Minibinder design against VanB from Methylobacillus sp. MM3

A tyrosine on a target helix marks one end of this site on vanillate O-demethylase oxidoreductase VanB. The 73-residue binder meets that helix and nearby loops with two helices and loops of its own. All structures and binding effects here are computed, not measured, and may be mistaken.

Target sequence: MTSETDQIERSIVINAPRDRVWQAISDAEEFGTWFGANLKGLTFAPGQRTRGIIDTAMCGHDDCYFDVVIERIEPQNLLSFRWHPYAIDPAANYTQEQPTLVTFTLKDAPGNGTLLTVVESGFDNIPPARRLEAFRMNDRGWAYQLDNIANHVRA

Starting binder: MRKEHSLPVPRIFRDEFELYFFLERALRARIRGNRALLRKMLRRAGMTLEDLFAYAEDYGGDDYAELIEEARR

Backbone model:
Amino acid sequence: MTSETDQIERSIVINAPRDRVWQAISDAEEFGTWFGANLKGLTFAPGQRTRGIIDTAMCGHDDCYFDVVIERIEPQNLLSFRWHPYAIDPAANYTQEQPTLVTFTLKDAPGNGTLLTVVESGFDNIPPARRLEAFRMNDRGWAYQLDNIANHVRA
Amino acid sequence: MRKEHSLPVPRIFRDEFELYFFLERALRARIRGNRALLRKMLRRAGMTLEDLFAYAEDYGGDDYAELIEEARR
């Protein structure tokens, strides 16, 4: 049985059509724009590693990457990928850890809106020494990023 | 939080929320004794250690009080 801190779940209702919200998360360059990473010229595809430098101060330094393996793409319904949460220390080797799974899902909401949900799961497999911190920082990060997506798609 | 702040958000941050994330992450790096990471972060932000504490007090206030106190140790 998984712990209460094995997964993050955050949702936002975006006042935009599902296909617009889908474009914002499924197009790699748009994803990078709201996320704060340079993904220009890349395409998300199942099984593919997608890697781009964090080009904002989000990590707090300039040696930090958005670095994922895309798992599932179900157009307008679901995007998922695996990564290492809170992997901000360039001297650390996170590749020996089990990745967490990030899953975005879309549902219709009233007024031609979209309910966008992000779930990140598998924190119980993160080494105990950094597990709670990774959970807390990514939980706050997803709340922020959902607002960024909403701001990105509006108007 | 919608507070007046005496220090301006440094231009490298997209908004106040990036600054809040940075401050907490930098304070935690210091608490963990990760000097190499903290140095990289402060250099990127153009901050001294004293600047970090000044920003944390100005933006974090009571919410960060325990974190700041632990980081000052």

Every change is to the binder and is made on the incumbent, the best design so far.

Mutant 1. For the Glu18→Gln variant, binding probably stays about the same. In the binder's first helix, glutamate rests against target Tyr144. The neutral amide adds a hydrogen bond to it and reaches target Ala57 and Met58, but binder Phe21 loses Tyr144, so gains and losses may cancel. The start remains the incumbent.

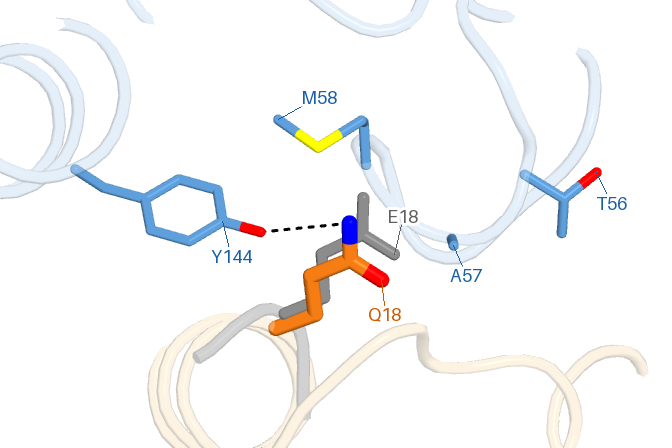
Glu18→Gln beside Ala57, Met58 and Tyr144, with the old side chain gray, the new one orange and target residues blue. Only one of the repeated predictions is pictured each time, with dashes for its possible hydrogen bonds; the text follows the consensus of the predictions, so the two can differ.

Mutant 2. Phe17→Glu is evaluated next, and the result is a far looser predicted binder. The first-helix phenyl ring lies against target Tyr144; with a carboxylate there, the model finds no reliable placement for the binder. That leaves the cause uncertain, and the change is dropped.

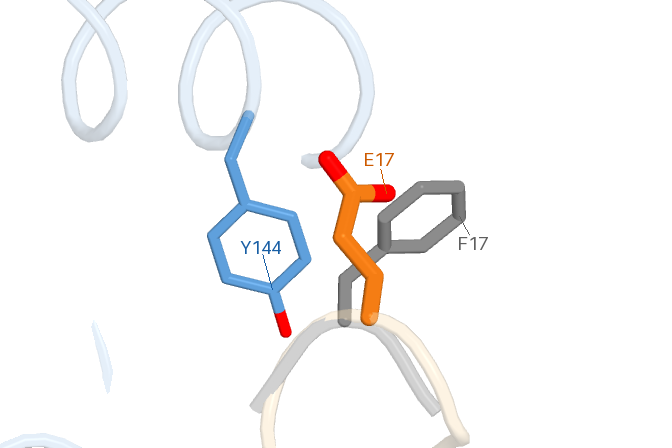
Phe17→Glu, overlaid on the earlier pose, near target Tyr144.

Mutant 3. Arg28→Pro is modeled here, and it appears to leave binding essentially unaffected. The first-helix arginine lies along target Glu133, which proline only grazes. Binder Arg25 gains a hydrogen bond to the target backbone while binder Arg32 loses one. Arginine seems dispensable here, but the incumbent stays.

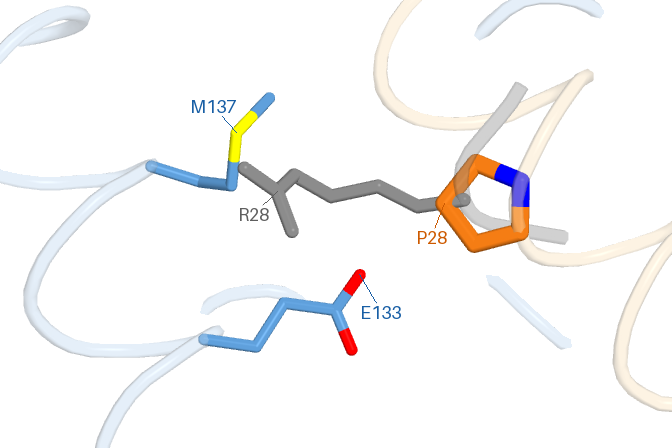
Arg28→Pro with target Glu133 and Met137.

Mutant 4. After Arg14→Glu + Lys40→Asn, predicted affinity is far lower. Loop residue Arg14 had hydrogen-bonded to the backbone of target Trp34, and second-helix Lys40 had touched target Pro90. The mutant has no dependable pose. Losing positive charge may matter, but neither change can be singled out, and both are discarded.

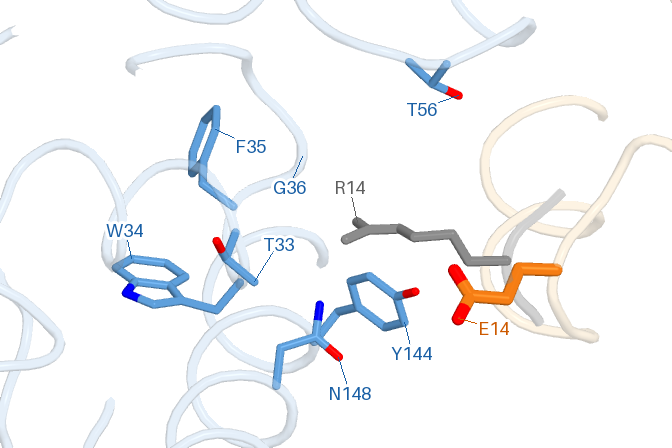
Arg14→Glu with target Trp34, Thr56 and Tyr144.

Mutant 5. Given Arg28→Tyr, the variant is expected to surpass the incumbent. Tyrosine keeps the contact with target Glu133, although binder Arg32 loses its hydrogen bond to the Ala129 backbone. No new contact explains the gain; perhaps a rigid ring covers this spot better than a flexible chain. This becomes the incumbent.

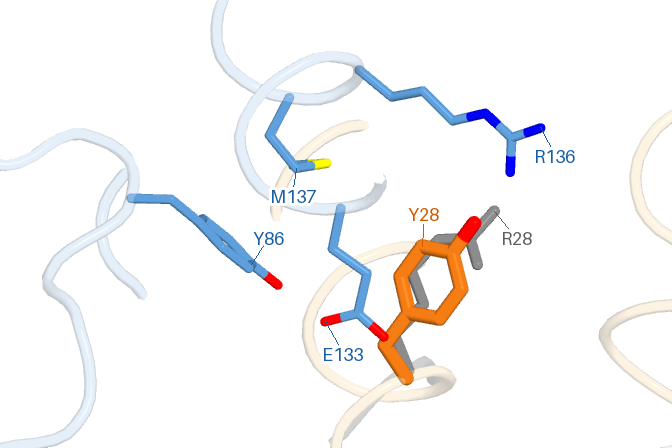
Arg28→Tyr among target Tyr86, Glu133, Arg136 and Met137.

Mutant 6. Predicted affinity for Glu18→Gln + Phe22→Ile goes down. Gln18 trades a hydrogen bond to target Thr56 for one to Tyr144. First-helix Ile22 still meets target Gly60, but the binder's loop loses contact with Thr56 and Ala57. Since Gln18 was neutral earlier, suspicion falls on the branched isoleucine, though it is not isolated. Neither is kept.

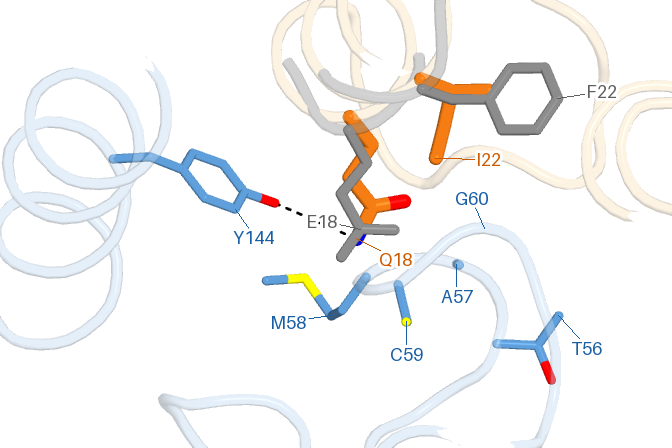
Glu18→Gln + Phe22→Ile near target Ala57, Met58, Gly60 and Tyr144.

Mutant 7. For Phe17→Leu + Phe21→Trp, binding probably deteriorates. Leu17 still touches target Tyr144. First-helix Phe21 had nestled against target Met58, Arg140, Gly141 and Tyr144, and tryptophan retains only Met58 and Gly141. The indole may be too bulky for the hollow over that glycine, although leucine could share the blame. The pair is set aside.

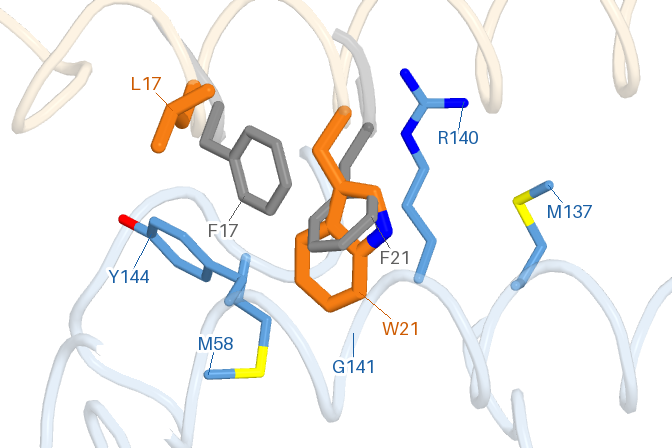
Phe17→Leu + Phe21→Trp with target Met58, Arg140, Gly141 and Tyr144.

Mutant 8. With Tyr20→Trp, the result is about as tight a predicted binder as the incumbent. This first-helix tyrosine has no lasting target contact, whereas tryptophan reaches target Arg140. Aromatic rings pair well with arginine, but this contact apparently adds little, and the incumbent stands.

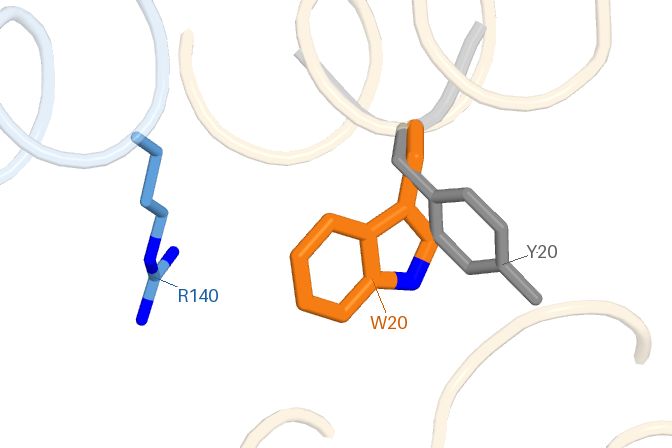
Tyr20→Trp beside target Arg140.

Mutant 9. The modeled change is Tyr28→Asp, and it appears to impair binding. Aspartate hydrogen-bonds to target Tyr86 but brings negative charge close to target Glu133, which also loses its salt bridge with binder Arg32. Repulsion is a plausible cause, given that even proline was tolerated here. Tyr28 stays.

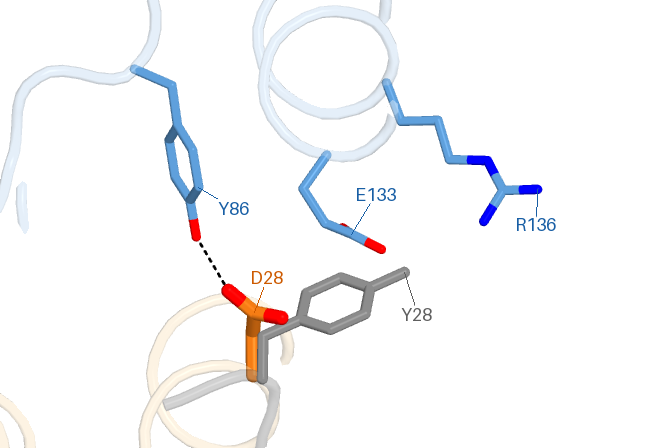
Tyr28→Asp with target Tyr86, Glu133 and Arg136.

Mutant 10. After Phe17→Glu, now alongside Tyr28, computed affinity is higher. Glutamate lies against target Tyr144 as the ring did, and nearby target Arg140 may welcome its charge. The contacts do not explain the reversal from mutant 2; the effect may depend on background or reflect model uncertainty. Glu17 joins the incumbent.

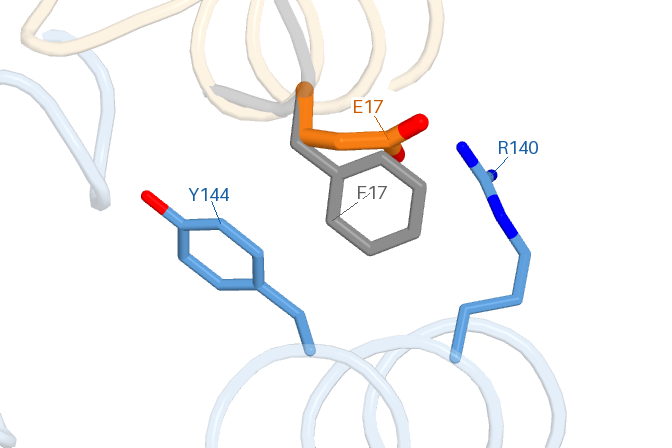
Phe17→Glu with target Arg140 and Tyr144.

Mutant 11. Given Arg14→Gln, the variant is expected to fall short of the incumbent. The loop residue leaves target Thr56 and hydrogen-bonds to target Tyr144 instead. That bond seemingly cannot replace arginine's reach or charge, a reading consistent with mutant 4. Arg14 is retained.

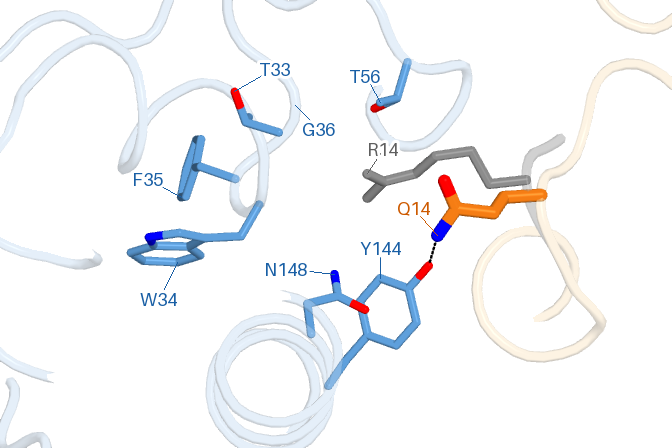
Arg14→Gln near target Thr56, Tyr144 and Asn148.

Mutant 12. Predicted affinity for Arg25→Met + Lys40→Asn drops. First-helix methionine preserves contact with target Tyr86, Ile88 and Met137, but cannot donate arginine's hydrogen bond to the Met58 backbone. Lys40 had lain against target His61, Asp63 and Pro90, while the shorter asparagine only skims this patch. Either loss could be responsible, and both changes are rejected.

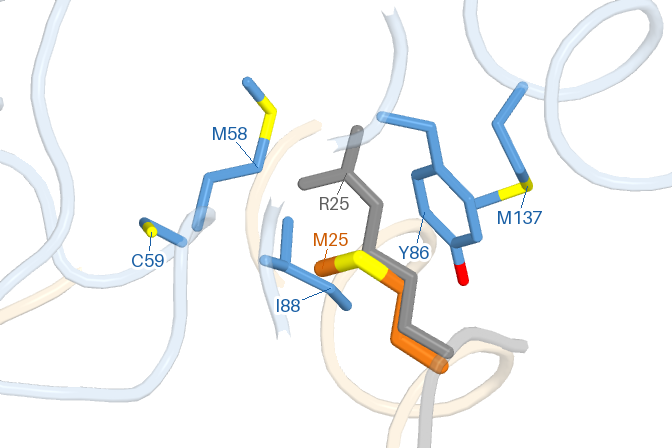
Arg25→Met among target Met58, Tyr86, Ile88 and Met137.

Mutant 13. For Glu18→Gln + Tyr20→Trp, binding probably improves. Gln18 again adds target Ala57 and a hydrogen bond to Tyr144, while Trp20, like the tyrosine here, only brushes target Arg140. Binder Phe21 also gains target Met137. Each change was neutral alone on an earlier background, so neither takes sole credit. Both enter the incumbent.

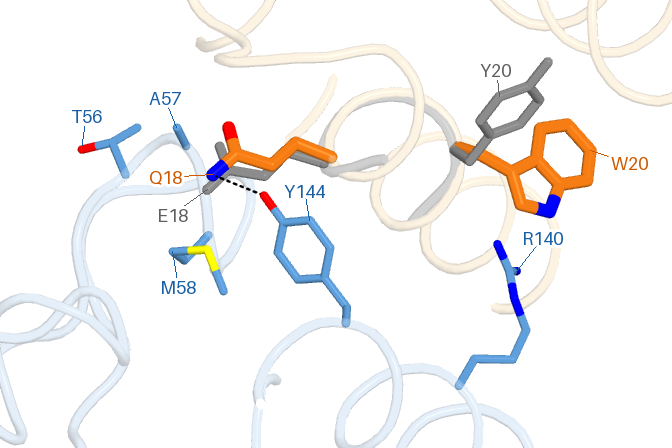
Glu18→Gln + Tyr20→Trp with target Ala57, Met58, Arg140 and Tyr144.

Mutant 14. Leu37→Pro comes under evaluation, and it yields a much looser predicted binder. Leucine in the second helix rests against target Ile88 and Asp89; with proline, no trustworthy complex emerges. Proline lacks both leucine's reach and a backbone NH, so it may spoil the contact, the helix or both. Leu37 stays.

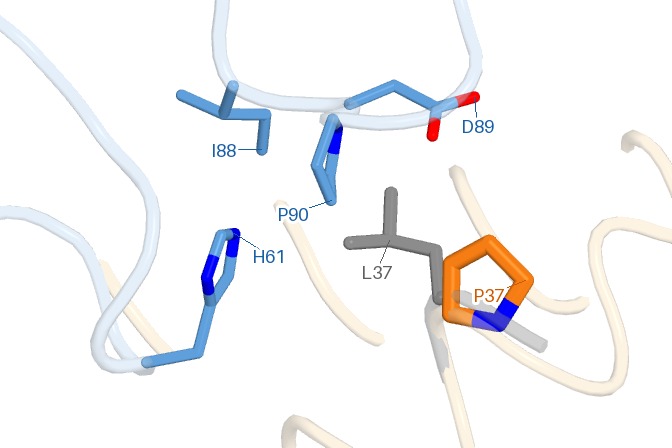
Leu37→Pro, overlaid on the earlier pose, near target Ile88, Asp89 and Pro90.

Mutant 15. What is modeled is Glu24→His + Arg44→Gly, and it appears to enhance binding. First-helix His24 keeps target Met137 but gives up the salt bridge to Arg140. Second-helix Gly44 surrenders arginine's contacts, including a salt bridge to target Asp62. Binder Lys40 switches its bridge from Asp63 to Asp62, and binder Trp20 and Met41 gain Met137 and His61, respectively. Neighbors settling in may explain the benefit, which belongs to the pair. Both are carried forward.

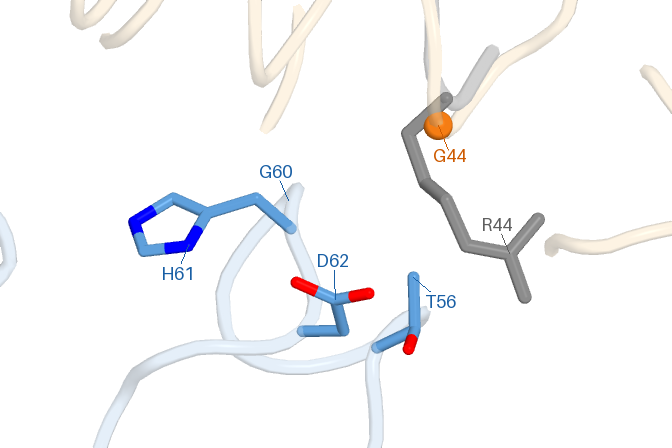
Arg44→Gly beside target Thr56, Gly60, His61 and Asp62.

Mutant 16. After Ala29→Ile + Gly44→Lys, modeled affinity is lower. Neither original residue holds a steady target contact. First-helix Ile29 now meets target Asp89, a poor partner for a hydrocarbon, and Lys44 just grazes target Gly60. The binder also loses its Gln18 hydrogen bond to Tyr144 and its Arg32 bridge to Glu133. Added bulk may disturb the fit, and neither change is kept.

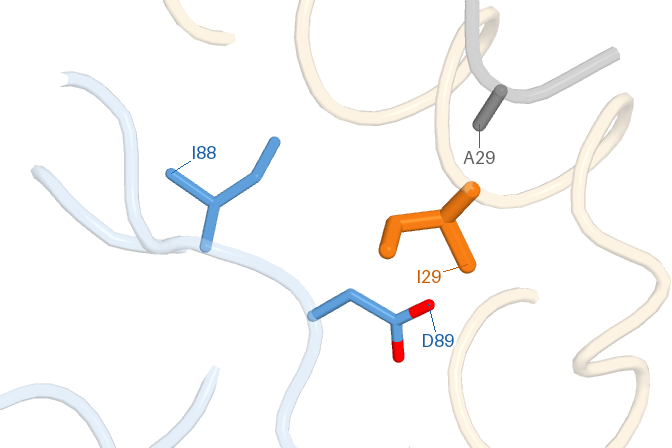
Ala29→Ile near target Ile88 and Asp89.

Mutant 17. Given Phe21→Lys, the variant is expected to fall far short of the incumbent. The ring covers target Arg140, Gly141 and Tyr144, whereas lysine touches only Met58. The binder shifts, and its Arg14 and Asp15 lose their hydrogen bonds to Tyr144. A flexible cation probably cannot stand in for a flat ring beside an arginine. Phe21 is retained.

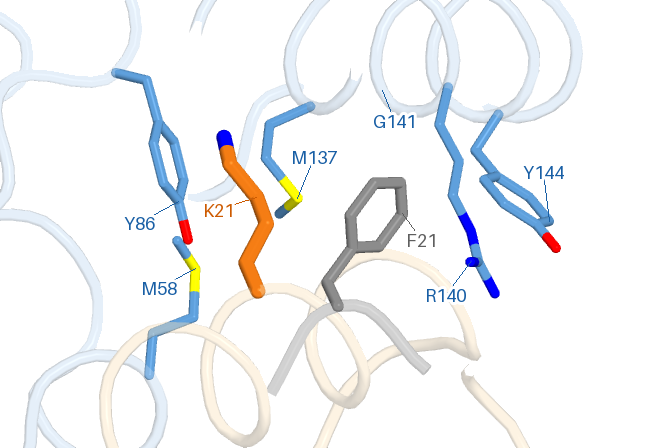
Phe21→Lys among target Met58, Arg140, Gly141 and Tyr144.

The best design overall is mutant 15, with a confidently modeled interface and far better predicted binding than the start. It carries Phe17→Glu + Glu18→Gln + Tyr20→Trp + Glu24→His + Arg28→Tyr + Arg44→Gly.

Final binder: MRKEHSLPVPRIFRDEEQLWFFLHRALYARIRGNRALLRKMLRGAGMTLEDLFAYAEDYGGDDYAELIEEARR

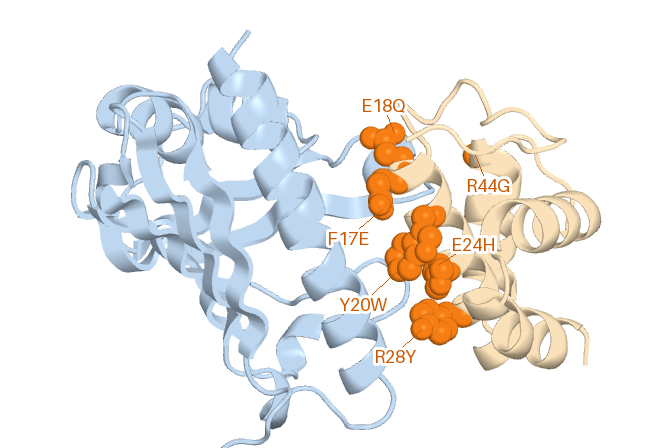
The final complex, with the target pale blue, the binder pale orange and side chains that differ from the start as orange spheres.

The predictions favor a phenylalanine at binder position 21, lying over target Gly141 between Arg140 and Tyr144. Around it, binder Arg14, Asp15 and Gln18 hydrogen-bond to Tyr144. Binder Glu17 forms a salt bridge with Arg140, though its benefit appears only with Tyr28 present. Binder Trp20 and His24 cover target Met137, and target Glu133 suits a tyrosine at 28 and an arginine at 32.

Along the target's loops, the models favor keeping binder Phe22 over Gly60, Arg25 bonded to the Met58 backbone, Leu37 against Ile88 and Lys40 beside Asp62, although only Leu37 was tested alone. They disfavor lysine at 21, an acid at 28, glutamine at 14 and proline at 37. On paired evidence only, they also caution against extra bulk at 21, 29 and 44.